# Designing a minibinder against a Chloroflexota protease

## The target and its site

Our target is a retroviral-like aspartic protease family protein from Chloroflexota, possibly just one domain of it. The site is an exposed strand and its neighbouring loops, a mix of charged and hydrophobic surface, and we approach it with an 87-residue minibinder.

Target sequence: MTISFEYDSGYPGPAFPVMEISLSNHKGEHLTAVTAYIDTGSDASTIPLAILGQIAARHLDHRWARAIEGTRYAVNTYLVTIHIGSEQLNGIQVIANEHTDEVIIGRDVLNQLHLTLDGLGLTTTISQLDS

Starting binder: SVILENEIGFEVTVNGKTVFLYAELEGEDEVTDVGFESVEDVKESDLPAEITVTVTNFPERKALYEKIAKAMKEKFGINITIEWVDN

Here is the predicted structure of the unmutated complex.
């Protein structure tokens, strides 16, 4: 079974690969649908604080994060469940974004998927590996 | 793009100045080092002997935070009291 999404061609700069997901608290409650921006350069996913509040996500830890250029900053992390098609990824520790409204999905999620980014077709495809 | 450091931290106030206590981890549950960071010139000798921190109550995480408190005691002589709060 496969699921496909068109890139966001309205995003500033080159079209941005996206996927449609649903977010809930770690118990699967307060499900909400969002568009997520795919960022293989991030090792953790980032969710706007307003969305974390809407789903009643549970605060987990206070940690350091680092931008690629080396700048360090303190972040709060939250525990969520991420729903992608029929798949459910429980207990994902995500970073709260207190400044923007973008949902960013990083390698904490992407490495659990069989994902294709087709740059010529501007499509994201998620497929199951089992036959 | 963001890198999430494998460090847990506590933000505390020492003599009106902000200090970030941290624990470096290996994997999910091993504490390899502890330290502190301050942009306001707080020295190790300025750290209080007793600190209370608030930690979200996940039963599976209690042992990790107790290891962190033990490491802080061993390295800095700080008694960390963990106040567990439910969400």
């Amino acid at each position: 079974m496969t699921i496909s999404f068109e890139y966001d061609s309205g995003y500033p700069g080159p079209a941005f690969p996206v996927m449609e997901i649903s977010l809930s608290n770690h118990k699967g409650e307060h499900l909400t649908a969002v568009t997520a921006y795919i960022d293989t350069g991030s090792d953790a996913s980032t969710i706007p604080l307003a969305i974390l509040g809407q789903i009643a996500a549970r605060h987990l830890d206070h940690r350091w994060a680092r931008a690629i250029e080396g700048t360090r900053y303190a972040v709060n992390t939250y525990l969520v469940t991420i729903h992608i098609g029929s798949e459910q990824l429980n207990g994902i520790q995500v970073i709260a974004n207190e400044h923007t409204d973008e949902v960013i999905i990083g390698r904490d999620v992407l490495n659990q998927l069989h994902l294709t980014l087709d740059g010529l077709g501007l499509t994201t495809t998620i497929s199951q590996l089992d036959s | 793009s963001v890198i999430l450091e494998n460090e847990i931290g506590f933000e505390v106030t020492v003599n009106g100045k902000t200090v970030f206590l941290y624990a470096e981890l290996e994997g999910e549950d091993e504490v390899t080092d502890v330290g502190f960071e301050s942009v306001e010139d707080v020295k190790e000798s300025d750290l209080p002997a007793e600190i209370t921190v608030t930690v979200t109550n996940f039963p599976e995480r209690k042992a990790l935070y107790e290891k962190i408190a033990k490491a802080m005691k061993e390295k800095f002589g700080i008694n960390i009291t963990i106040e567990w709060v439910d969400n």

At the start, the binder's N-terminal tail and first strand run along the target's His62 to Arg66, while its first helix sits near the target's Leu60 and Asp61. All the structures and binding effects here come from computation, and none has been measured in a laboratory. Each trial makes one or more swaps in the best binder so far, which we call the reference.

## The binder's tail and loops

We begin with S1D, which is predicted to be tolerated, leaving the reference as it is. The binder's Ser1 hydrogen-bonds to the target's Asp39 and touches Gly41 and Ile68. Aspartate keeps the Gly41 contact but brings a like charge near Asp39, apparently at little cost.

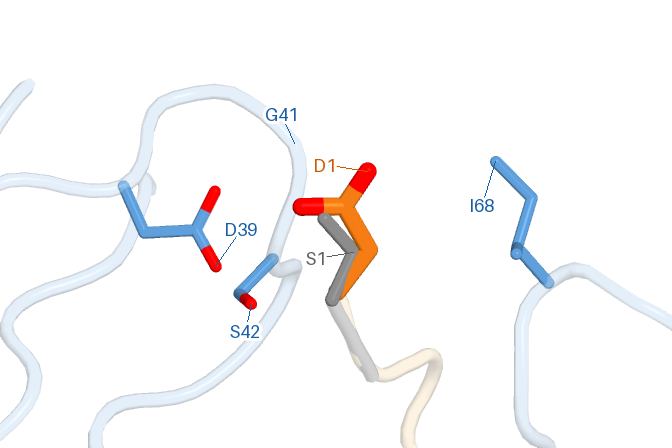
S1D near the target's Asp39, Gly41, Ser42 and Ile68, with the old side chain gray, the new one orange and target residues blue. The close-ups each come from a single predicted structure, whose polar contacts are dashed; a bond that most other predictions lack is treated as absent in the text.

The second trial pairs L4D with N87W and is predicted to diminish binding, so we drop it. In the reference, Leu4 rests against the target's Ala44, Arg63 and Ile95, and the binder's terminal Asn87 touches the target's Arg58. The variant cannot be placed reliably. Putting a charge against hydrophobic surface is a plausible cause, though either swap could contribute.

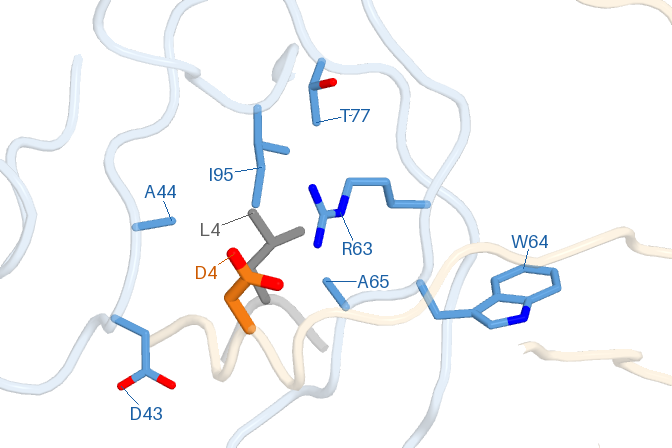
L4D among the target's Asp43, Ala44, Arg63 and Ile95.

Next come S1D, E5L and F58N, which together are predicted to be advantageous and become the reference. The binder's Leu5 gives up glutamate's salt bridge to the target's Arg66 and instead lies against Trp64, Arg66 and Arg72, whose long arginine stems can accommodate a hydrophobic neighbour. The binder's Asn58 loses phenylalanine's packing on the target's Leu60 and Leu79 but hydrogen-bonds to the His59 backbone. Elsewhere, the binder's Glu60 gains a salt bridge to the target's Arg58. S1D alone was neutral, so the benefit probably involves the other swaps.

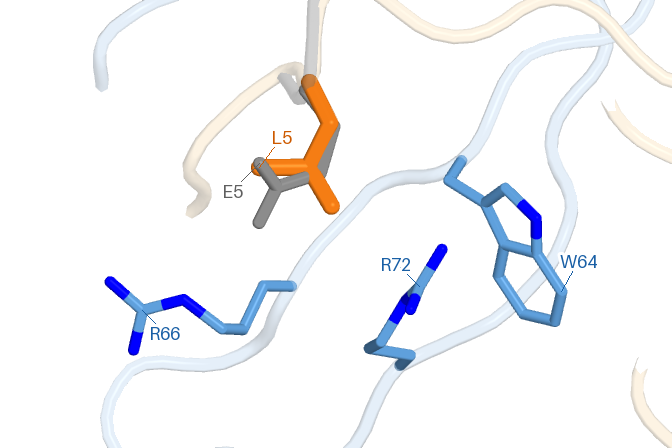
E5L beside the target's Trp64, Arg66 and Arg72.

## Along the target's strand, Asp61 to Trp64

For Y22W with Y65N, the predicted effect is negative, and the reference stands. The binder's Tyr22 packs against the target's Trp64, which the bulkier tryptophan only grazes. On the helix, the binder's Tyr65 hydrogen-bonds to the target's Asp61, and asparagine seems too short to reach it.

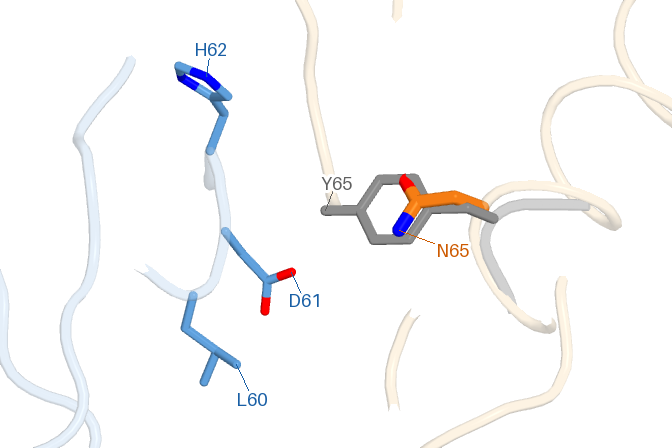
Y65N near the target's Leu60, Asp61 and His62.

I8H is predicted to be damaging and is set aside. The binder's Ile8, in the first strand, leans on the target's Asp61; with histidine, no dependable binding arrangement emerges. Isoleucine's preference for strands may matter, but the contacts alone do not explain this.

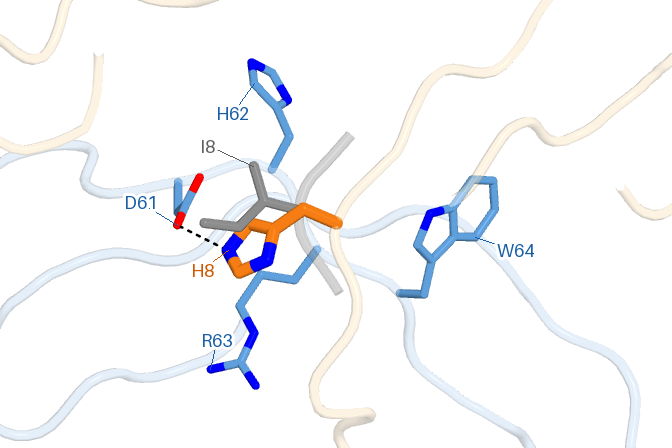
I8H alongside the target's Asp61 to Trp64.

One residue along, G9L is predicted to boost binding greatly, and we adopt it. The binder's Gly9 offers only backbone pairing with the target's His62. Leucine preserves that pairing and adds a side chain that nestles against His62, Arg63, Trp64 and Ala74. It appears to cover a largely nonpolar patch that glycine left open.

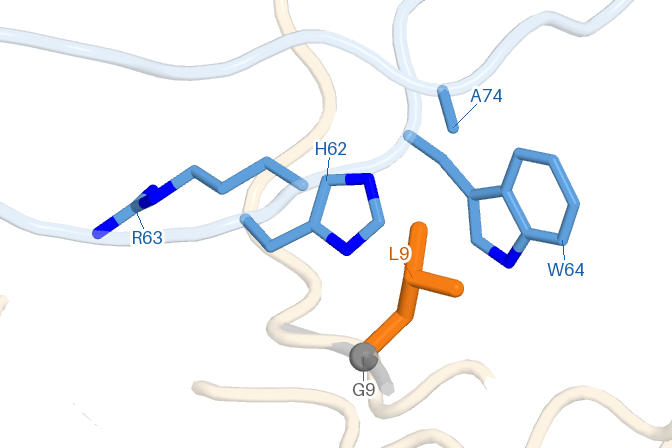
G9L against the target's His62, Arg63, Trp64 and Ala74.

Now we combine E7D, L9E and R61I, which are predicted to be severely damaging and are not kept. The complex becomes too uncertain to read. The reference shows what is at stake: the binder's Glu7 bridges to the target's Arg72, its Leu9 covers the patch by Trp64, and its Arg61 bridges to the target's Asp61. Shortening the first, charging the second and neutralizing the third could each hurt.

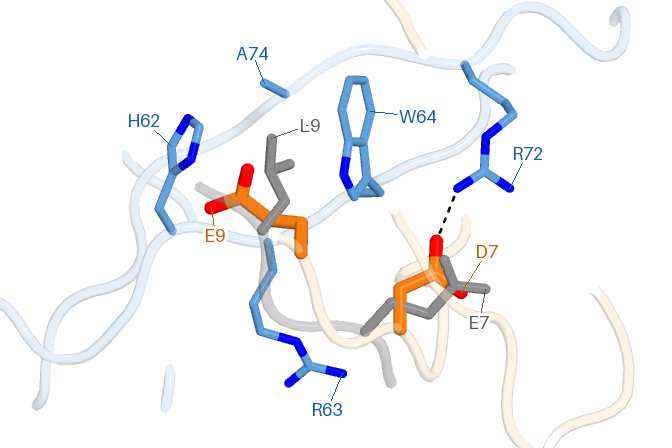
L9E and E7D near the target's His62, Trp64, Arg72 and Ala74.

## The target's Asp39 loop and Arg66

D1L, L5R and E11P together are predicted to diminish binding sharply, so the reference stays. The binder's Arg5 still touches the target's Trp64, but where leucine packed against Arg66, two positive charges now meet. That repulsion is one likely cause. The binder's Leu1 adds contact with the target's Ile68, and Pro11 sits closer against His62 than glutamate did, although proline can disturb a strand.

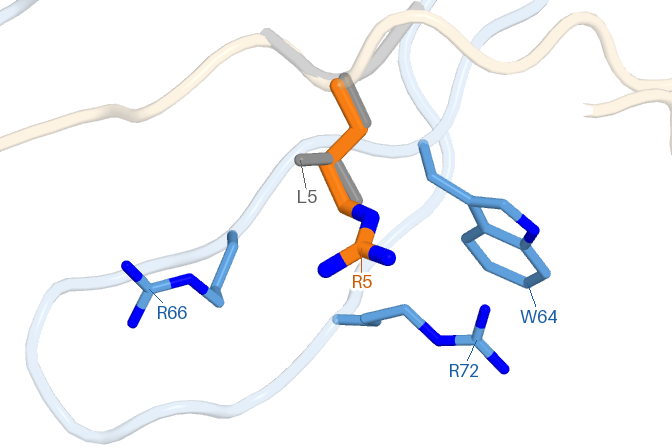
L5R beside the target's Trp64, Arg66 and Arg72.

With D1Y and E37D, predicted binding is essentially unchanged, and neither swap is carried forward. The binder's Tyr1 removes the like charge near the target's Asp39 and reaches Ala67 and Ile68, while its Asp37 retains glutamate's salt bridge to the target's Arg72. Lost hydrogen bonds elsewhere may offset the added packing.

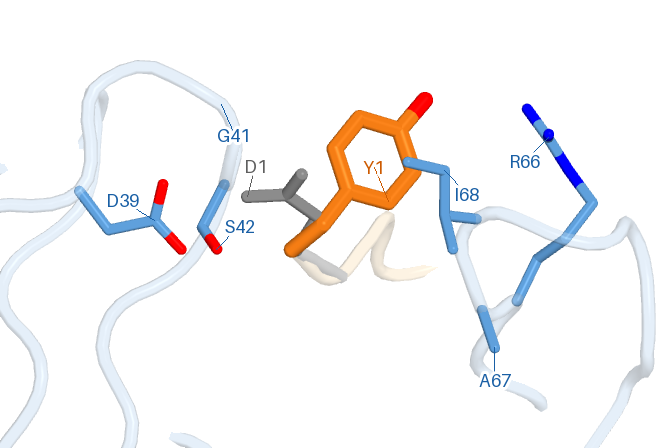
D1Y near the target's Asp39, Gly41, Ala67 and Ile68.

The pair I3E and Y65K is predicted to boost binding and gives us a new reference. Where the binder's Ile3 packed against the target's Arg66, glutamate forms a salt bridge and keeps the backbone pairing, despite sitting near the target's Asp43. The binder's Lys65 replaces tyrosine's hydrogen bond to the target's Asp61 with a salt bridge, and also reaches the Leu60 backbone. Both swaps supply a complementary charge, and we cannot divide the credit.

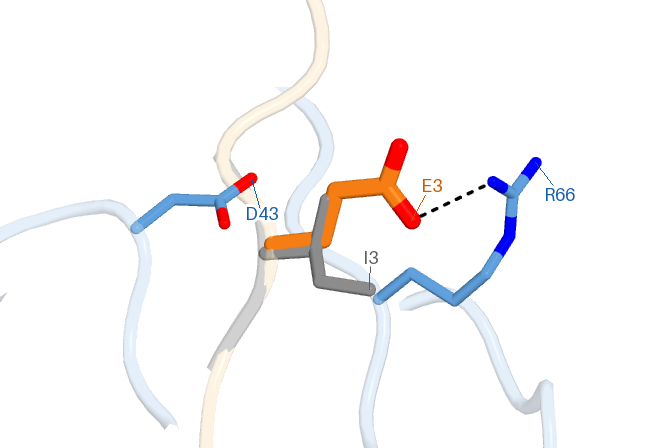
I3E between the target's Asp43 and Arg66.

## Around the target's His62 and Arg63

The predicted effect of L9S is strongly negative, and we keep leucine. Serine maintains backbone pairing with the target's His62 and even adds hydrogen bonding to it, but the packing on His62, Arg63, Trp64 and Ala74 disappears. As with glycine, the patch is left uncovered, and polar contacts do not seem to compensate.

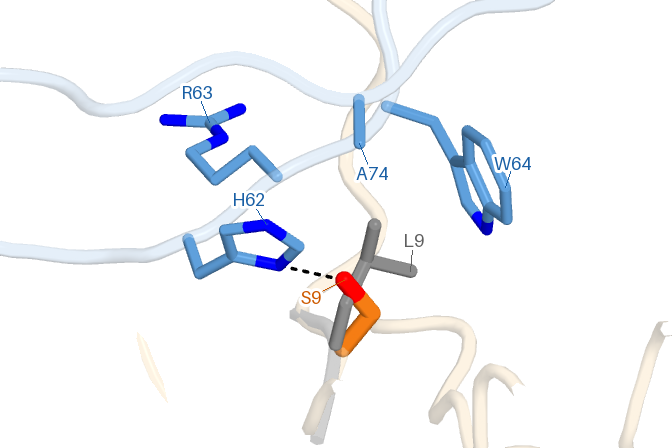
L9S by the target's His62, Arg63, Trp64 and Ala74.

E7D, L9Q and E60S are predicted to be highly damaging as a set and are discarded. No convincing complex forms in the model. Glutamine puts a polar group where the binder's Leu9 packed, aspartate shortens the reach toward the target's Arg72, and serine removes the charge facing the target's Arg58.

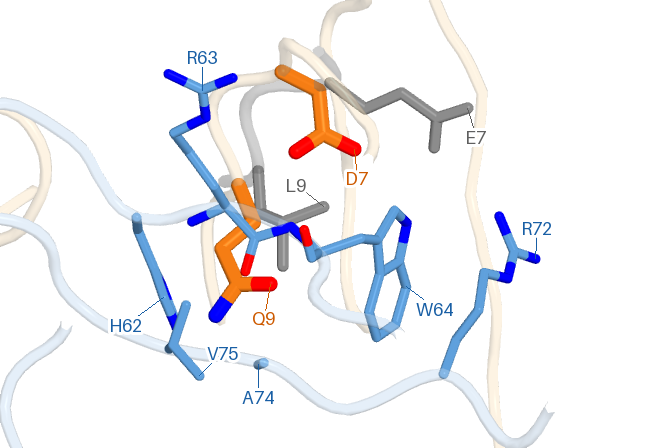
L9Q and E7D, overlaid on the reference pose, near the target's His62, Trp64, Arg72 and Ala74.

When we make N6F and E11A, the predicted effect is negative, so we move on without them. The binder's Asn6 hydrogen-bonds to the target's Arg63, which a phenylalanine side chain cannot do. Alanine hardly reaches the target's His62, where the binder's Glu11 rested. The binder's Glu7 also loses its hydrogen bonds to the target's Trp64, suggesting looser strand pairing.

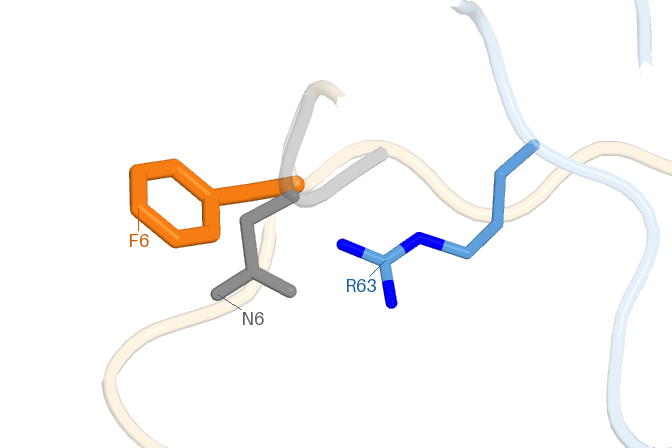
N6F next to the target's Arg63.

## The target's Ile95 pocket and its charged neighbours

L4A with K65R is predicted to diminish binding substantially and is rejected. The binder's Leu4 occupies a pocket lined by the target's Ala44, Arg63, Thr77, Gln93 and Ile95; alanine gives up all that packing. The binder's Arg65 still reaches the target's Leu60 backbone but lacks lysine's salt bridge to Asp61, so the same charge does not guarantee the same contact.

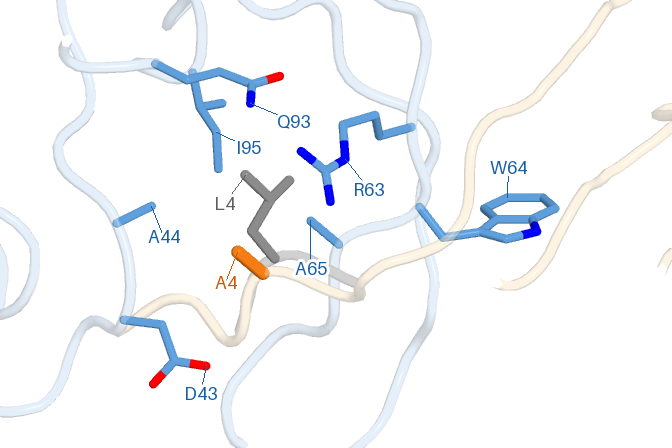
L4A near the target's Ala44, Arg63, Gln93 and Ile95.

On the binder's helix, E60N alone is predicted to be very damaging, and glutamate stays. The shorter, neutral asparagine loses the salt bridge to the target's Arg58 and finds no lasting partner. Contacts along the target's His62 to Trp64 slip too, so that bridge may help hold the whole binder in position.

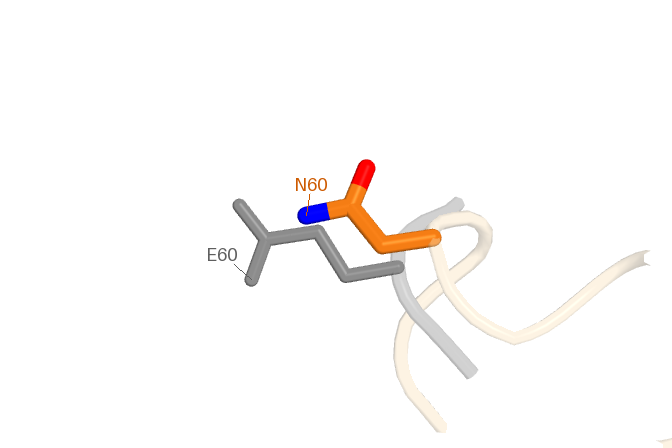
E60N, with the reference binder overlaid on the new pose and no target residue near enough to draw.

For E3K plus L5E, the predicted effect is markedly negative, leaving the reference in place. The binder's Lys3 trades the target's Arg66 for a salt bridge with Asp43, and its Glu5 takes over the bridge to Arg66. The charges look well matched, but leucine's packing on the target's Arg66 and Arg72 is gone, which may matter more.

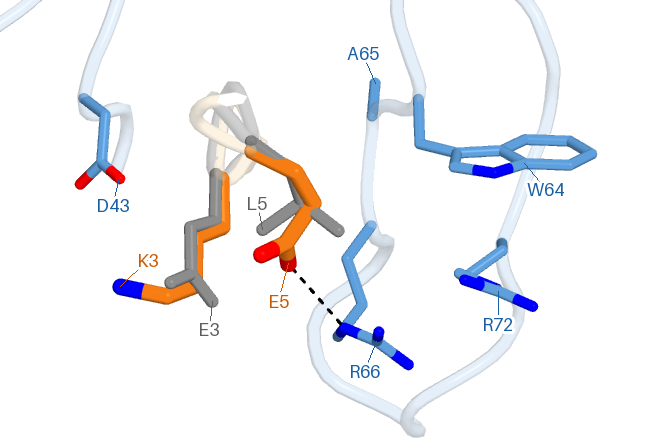
L5E and E3K near the target's Asp43, Trp64, Arg66 and Arg72.

Together, L4M, F20R and E60D are predicted to diminish binding considerably and are not retained. The binder's Met4 keeps part of leucine's pocket but misses the target's Thr77 and Gln93. Its Arg20 touches the target's Trp64 without phenylalanine's contact to Ala74. Its Asp60 keeps the negative charge yet loses the bridge to the target's Arg58, presumably for lack of reach.

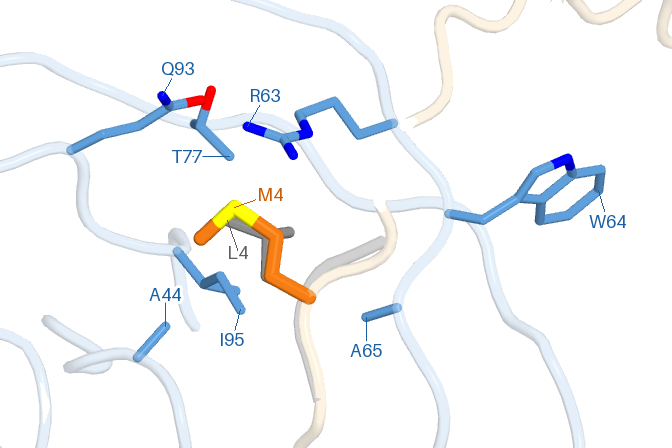
L4M among the target's Ala44, Arg63, Thr77, Gln93 and Ile95.

L4N by itself is predicted to be severely damaging, and leucine remains. Asparagine is close to leucine in size but polar, and it leaves the pocket, merely brushing the target's Trp64, Ala65 and Arg66. Nearby tail contacts rearrange as well, suggesting that the binder's Leu4 anchors this segment through hydrophobic fit.

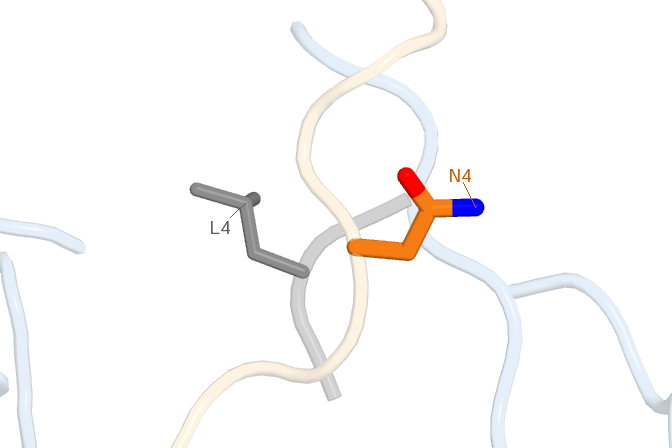
L4N, with the reference binder overlaid on the new pose and no target residue within drawing range.

## What this target wants

The best design is the reference from the tenth trial, carrying S1D, I3E, E5L, G9L, F58N and Y65K. It is predicted to bind far better than the starting binder, with a confidently modelled interface.

Its sequence: DVELLNEILFEVTVNGKTVFLYAELEGEDEVTDVGFESVEDVKESDLPAEITVTVTNNPERKALKEKIAKAMKEKFGINITIEWVDN

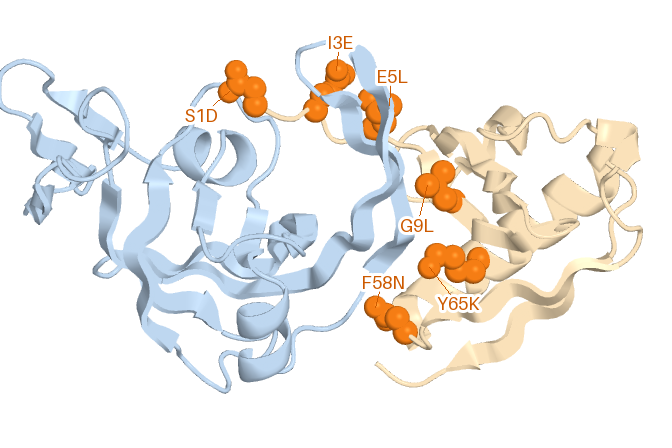
The final complex, with the target pale blue, the binder pale orange and the side chains that differ from the start as orange spheres.

The predictions favor backbone pairing along the target's His62 to Arg66, secured by hydrophobic side chains. Single swaps support leucine at binder position 4, in the pocket by the target's Ile95, and at position 9, against the target's Trp64 and Ala74. They also support the binder's Ile8 over histidine, and a long acidic side chain at binder position 60, facing the target's Arg58.

Combined swaps suggest, less firmly, keeping the binder's Leu5 against the target's Trp64 and arginine stems, Asn6 by Arg63, Glu3 by Arg66 and Glu7 by Arg72. They likewise favor the binder's Arg61 and Lys65 opposite the target's Asp61. Binder position 1 appears forgiving.

The predictions argue against small or polar residues at binder positions 4 and 9, a charge at position 5, and shortening or neutralizing Glu60. An extra hydrogen bond or salt bridge is unlikely to repay the loss of a well-seated leucine.